A minibinder against a Bacillota DUF1307 domain-containing protein

The surface that this minibinder covers on its target, a DUF1307 domain-containing protein from Bacillota, spans helices, strands and loops. Aromatic and aliphatic side chains form a nonpolar patch where helix meets sheet, with polar and charged groups nearby.

Target sequence: MNGSGQPAVEEEDTNQHTLDCTNDADSMSLQSQGDHVEYQTQTFYMTFEELGIGEGMSSEDMMNAINSSLARSYDALQGVDAVGSLEDNRVKVTVTIDYKKADIQALINAGLLHEGEVDTKYVSLGKTQSQLEQEGYSCTIQ

Starting binder, 86 residues: MDRSKYVHHVVETSSGRILHLFIPRSVLELKEPKTVVIYVEDEEGNLYTQRVLVRVIKRERGWLVIGEDENGDRFVAIIINSNAEL

The predicted pose of the binder on its target:
């Protein structure tokens, strides 16, 4: 291994990484090539009480409305799949995003990404990990 | 309309109408129910405004927006926050 008198510019990371983050029952998994995230899966929950189920809307009606919203707003987007299911007295929402297929502007329009933070044309693994940890997620990276 | 100020969602209302909603991003910050104006595009492509009583449930993973018009027609829009950073 040869040394030099000055540090070279660090080569861009080309390795594949998996970042897995959890916060209570909520989870998020990111797969990247270097810093460029290629695939994201996230799961979160909303309780029936938070949703107001039993206050004039049945769980069936609320589930139909949620799944209609997810299907019409997200499944119609390139690279996005979103579904809700019942688990005990709560709704489980699972979202997957294939960033290799997705239209970043369409994700911003649907609220999935924030427009004012776009300096690059890709989702950053490092920035995402930092933000999740600031929000209390526990993350592991491989 | 300045698209950057709105979130676009498609819903089926309780009466069975399919609507394209353009919800002001400022609405997502509501802490109490409030009547707001949203843009609506119908199945024929006509864009108009509608007054809707809105309740917002905010979580770190996004927002549930529940709206009701003056005739009692209701919608539910679930807006997901990916927590991804560009």
């Amino acid at each position: 291994m040869n040394g030099s008198g000055q540090p070279a510019v660090e080569e861009e990371d080309t390795n594949q990484h998996t970042l897995d983050c959890t916060n209570d029952a909520d989870s998020m998994s990111l797969q990247s090539q270097g810093d460029h995230v290629e695939y994201q899966t996230q799961t979160f929950y909303m309780t029936f009480e938070e949703l107001g189920i039993g206050e004039g809307m049945s769980s069936e009606d609320m589930m139909n409305a949620i799944n209609s919203s997810l299907a019409r707003s997200y499944d119609a987007l390139q690279g996005v799949d979103a579904v809700g299911s019942l688990e005990d007295n709560r709704v489980k929402v699972t979202v997957t995003i294939d960033y290799k297929k997705a239209d970043i502007q369409a994700l911003i329009n649907a609220g999935l990404l924030h427009e004012g933070e776009v300096d690059t044309k890709y989702v950053s693994l490092g920035k995402t990990q930092s933000q999740l940890e600031q929000e209390g997620y526990s993350c592991t990276i491989q | 309309m300045d698209r950057s100020k709105y979130v676009h969602h498609v819903v089926e209302t309780s009466s069975g109408r399919i609507l394209h909603l353009f919800i002001p991003r400022s609405v997502l910050e509501l802490k109490e129910p409030k009547t707001v104006v949203i843009y609506v595009e119908d199945e024929e492509g006509n864009l108009y405004t509608q007054r809707v009583l809105v309740r917002v449930i905010k979580r770190e993973r996004g927002w549930l927006v529940i709206g009701e018009d003056e005739n009692g027609d209701r919608f539910v829009a679930i807006i997901i926050n990916s927590n991804a950073e560009l």

At the start, the binder's first strand meets target R72, S73 and Y74, its sixth strand crosses the nonpolar patch, and its tail reaches target Y122 and V123. All structures and effects on binding described here are computed predictions, and none comes from a laboratory measurement. Each variant is compared with the parent sequence, the best design up to that point, and its swaps carry forward only where stated.

Introducing R59H+L64F is predicted to leave binding intact. On the binder's fourth strand, histidine keeps arginine's hydrogen bond to the backbone of target Y45, loses the salt bridge to E50 and rests against M46. On the fifth, phenylalanine covers target L51 and I66 as leucine does.

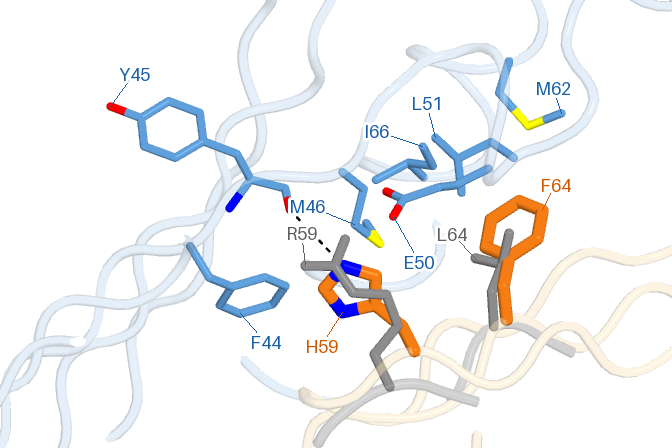
R59H+L64F near target Y45, M46, E50, L51 and I66, with old side chains gray, new ones orange and target residues blue. The close-ups each come from a single predicted structure, whose polar contacts are dashed; the text counts only contacts that most of the models share.

If the binder takes on E12Q, its engagement is expected to be preserved. This first-strand position trades a salt bridge with target R72 for a hydrogen bond, which suggests that a neutral polar partner is enough for that arginine.

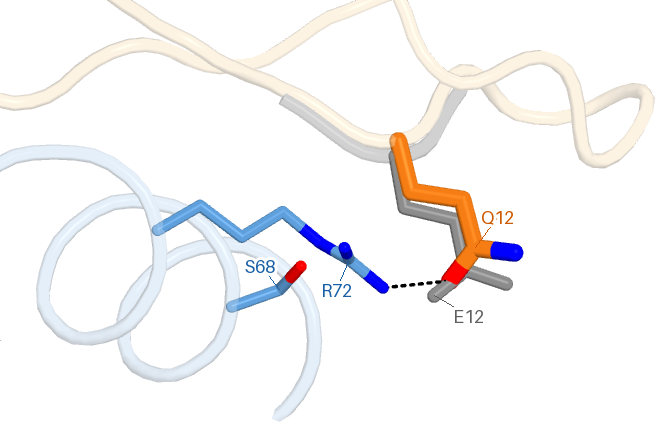
E12Q beside target S68 and R72.

With I18V, modelled binding stays where it was. Isoleucine on the second strand only grazes target R72, and valine settles against it without evident benefit.

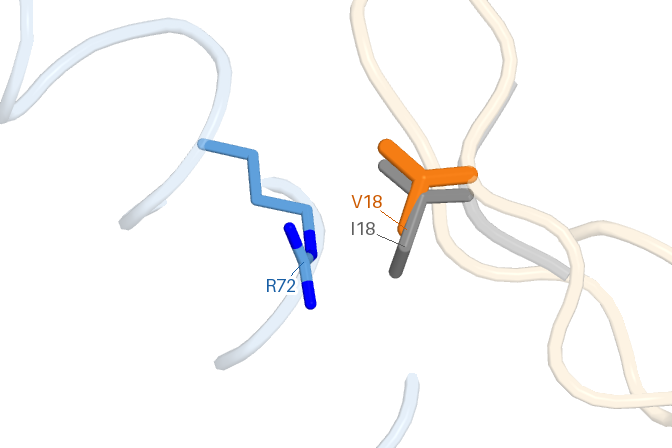
I18V beside target R72.

The I78K form is predicted to grip the target less tightly. Isoleucine on the sixth strand lies against target I66 and L70, with a backbone hydrogen bond to S69. Lysine instead meets target S73, Y74 and the backbone of A110, while the pose shifts and the binder's first strand loses hydrogen bonds. A charged group probably cannot be accommodated in the original nonpolar site.

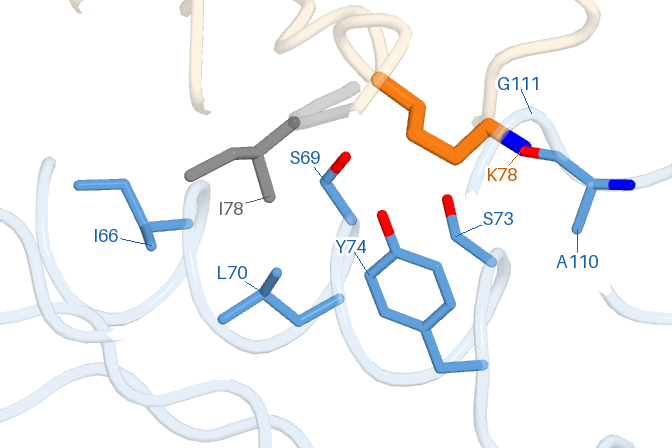
I78K among target I66, S69, L70, S73, Y74 and A110.

Here R74K+I79V keeps computed binding steady. Binder R74 only brushes target M57, and lysine finds no lasting partner. Either side chain at binder position 79 merely skims target Y74, A110 and G111, so these sixth-strand positions have little contact to lose.

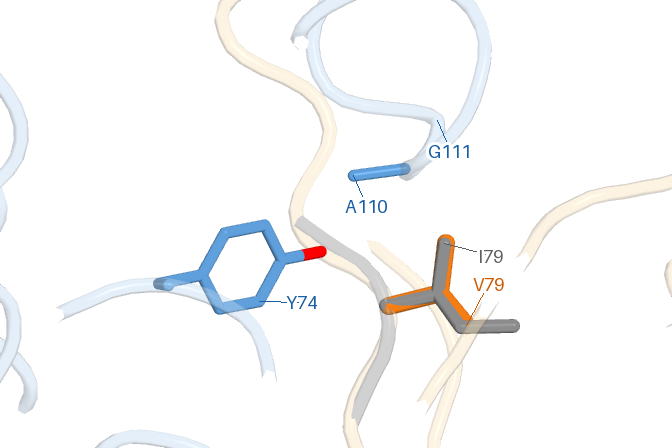
I79V near target Y74, A110 and G111.

Introducing I80S is expected to lower binding. This sixth-strand isoleucine nestles among target F44, Y74, V95 and L112, and its backbone hydrogen-bonds to Y74. Serine gives up all of this for a bond to the backbone of target A110, and seems too small and polar to fill the hydrophobic pocket.

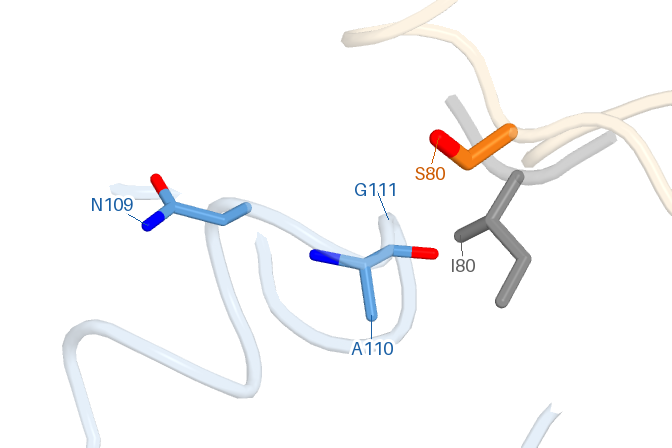
I80S near target N109, A110 and G111, with the old binder laid onto the new pose.

If the binder takes on I78L, its predicted engagement is enhanced. Leucine retains target L70 and the backbone bond to S69, but exchanges I66 for M46 and V93. Since the two side chains are isomers, the gain plausibly comes from shape, with the more distant branch reaching toward the target's sheet. This variant becomes the parent sequence.

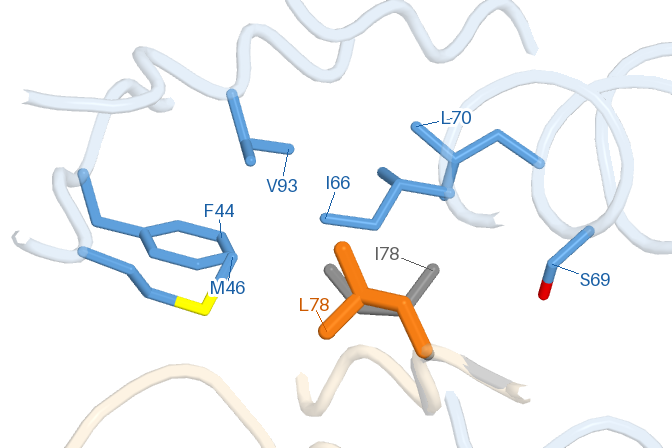
I78L among target M46, I66, S69, L70 and V93.

When it comes to R59E+I80V, modelled binding gets better. Glutamate loses arginine's links to target Y45 and E50 and has no stable partner in this model. Valine lets go of target L70 but keeps F44, Y74, V95, L112 and the backbone bond. These losses do not explain the gain, and neither swap can be credited alone. Both enter the parent sequence.

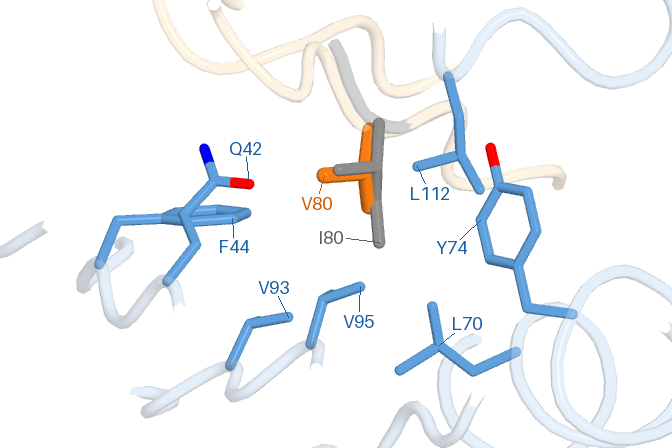
I80V among target F44, L70, Y74, V95 and L112.

The A84V form is expected to grip just as tightly. In the binder's tail, valine keeps target V123 and adds L113 and a backbone bond with H114. The first strand meanwhile loses contacts with target N109, A110 and G111, which may offset the additions.

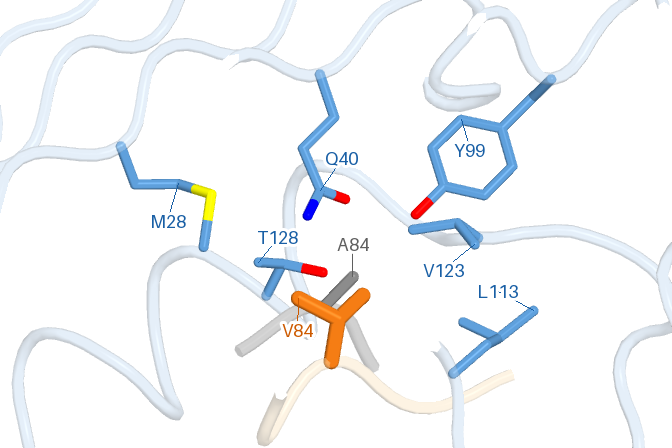
A84V near target L113, V123 and T128.

Here L64V keeps predicted binding steady. The shorter fifth-strand side chain still touches target L51 but no longer reaches M62, a contact that appears dispensable.

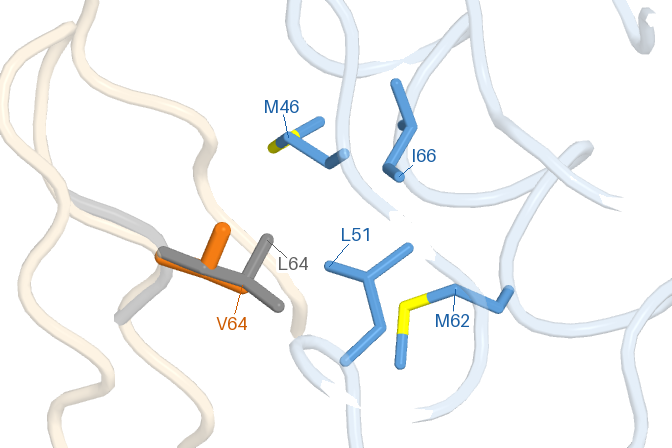
L64V near target M46, L51, M62 and I66.

Introducing L86M leaves computed binding intact. At the binder's tip, flexible methionine keeps target I104 and Y122 and trades V123 for L113, T120 and K121. The wider reach brings no apparent advantage.

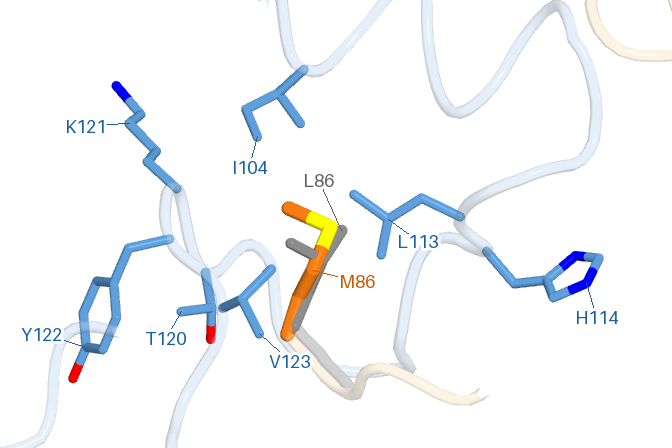
L86M among target I104, L113, T120, K121, Y122 and V123.

If the binder takes on A84Q, its engagement is predicted to be preserved. Like valine, glutamine adds target L113 and a backbone bond with H114 to alanine's contact with V123, and its amide also bonds to target Q40. First-strand contacts again fall away, perhaps cancelling the gain.

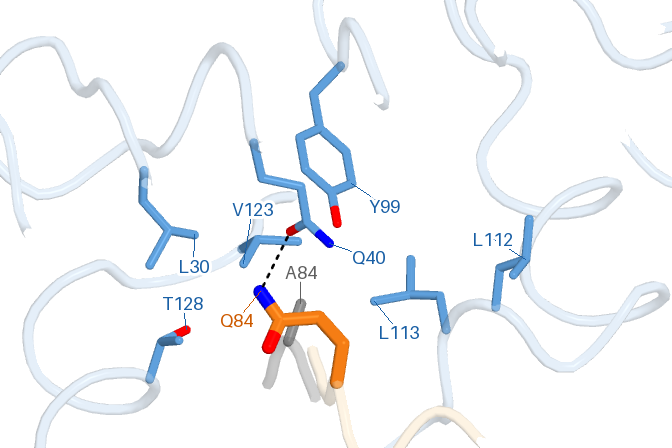
A84Q near target Q40, L113 and V123.

With V80W, modelled binding gets far worse. Tryptophan keeps valine's partners and adds target Q42 and I97, but binder N81 loses its backbone bond to target Q42, and binder S82 no longer leans on target L112. The bulky ring probably overfills the pocket and disturbs the adjoining loop.

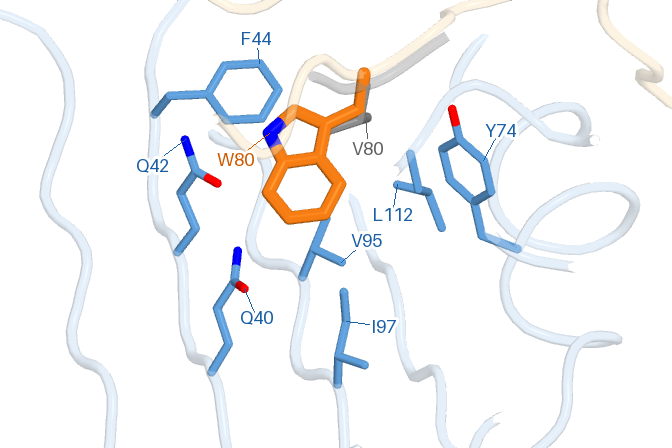
V80W among target Q42, F44, Y74, V95, I97 and L112.

The V10I form is predicted to hold the target just as tightly. Both first-strand residues lie against target R72 and bond to S73 through their backbone, so the extra carbon finds no new partner.

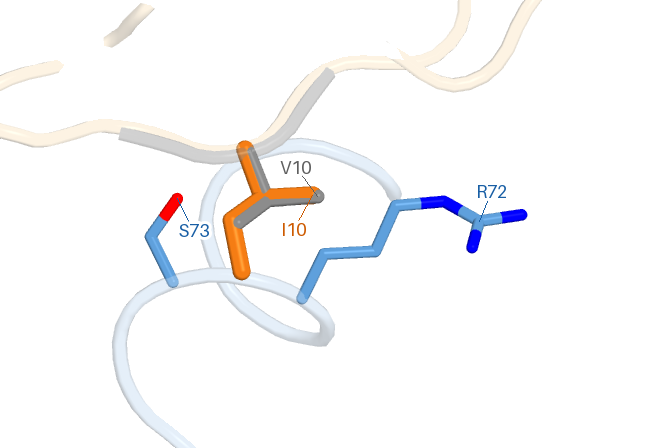
V10I beside target R72 and S73.

Here H9Q raises predicted binding. On the first strand, glutamine keeps histidine's hydrogen bonds to target S73, Y74 and the backbone of A110, without the ring's close packing against S73 and Y74. A flexible amide may make those bonds with less strain, although the contacts alone do not establish this. The swap joins the parent sequence.

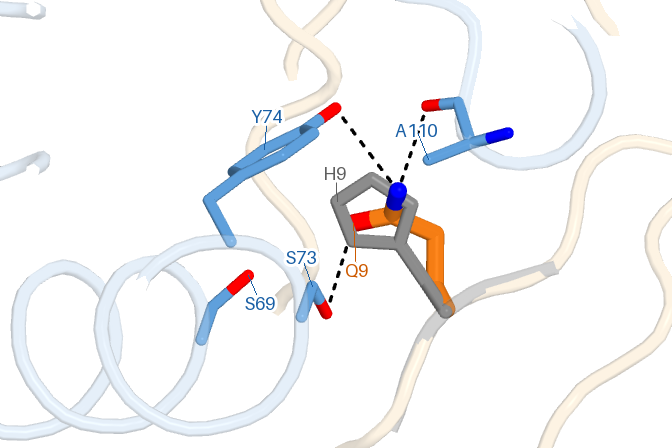
H9Q near target S69, S73, Y74 and A110.

Introducing A84I+E85R is expected to leave binding intact. Isoleucine keeps target V123 and adds L113, T128 and a backbone bond with H114. Glutamate lies along target K127, T128 and Q131 and pairs with the backbone of S124, whereas arginine turns toward H114, E115 and G116. The tail apparently exchanges one workable arrangement for another.

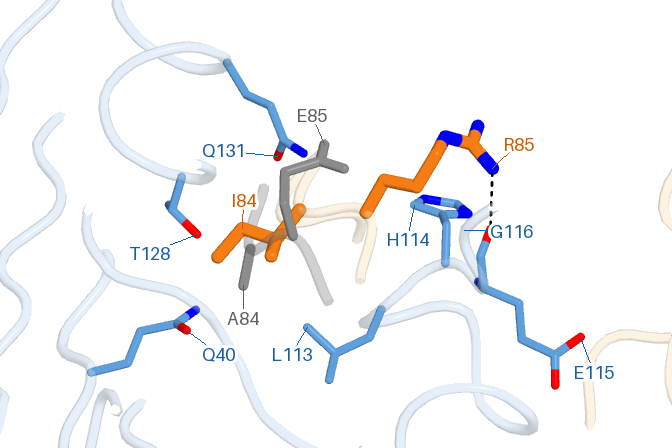
A84I+E85R near target L113, H114, E115, G116, T128 and Q131.

The best design overall carries H9Q+R59E+I78L+I80V. It is predicted to bind far better than the start, and its interface is modelled with confidence.

Final binder: MDRSKYVHQVVETSSGRILHLFIPRSVLELKEPKTVVIYVEDEEGNLYTQRVLVRVIKEERGWLVIGEDENGDRFVALIVNSNAEL

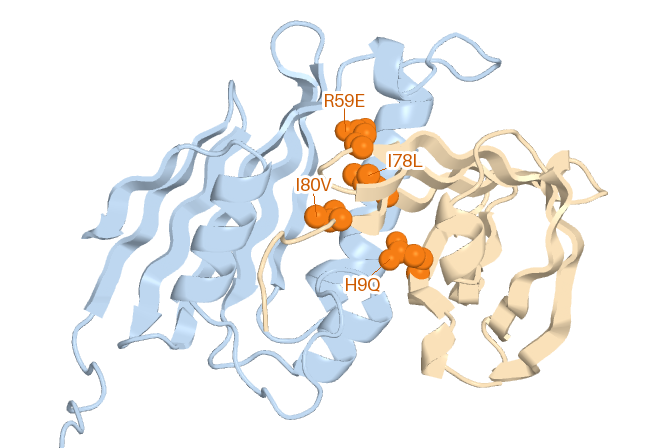
The final complex, with the target pale blue, the binder pale orange and side chains that differ from the start as orange spheres.

The predictions favor a binder anchored by two moderately sized aliphatic side chains on its sixth strand. Position 78 does best with leucine against target M46 and L70. Position 80 suits valine or isoleucine in the pocket formed by target F44, Y74, V95 and L112, with valine's advantage seen only alongside R59E. On the first strand, position 9 favors glutamine as a hydrogen-bonding partner for target S73, Y74 and A110.

The binder positions facing target R72, position 64 and the end of the tail tolerate the swaps tried, and added contacts there bring no predicted gain. The changes to avoid lie at the anchors: a charged side chain such as lysine at 78, and either a small polar residue or a bulky aromatic one at 80.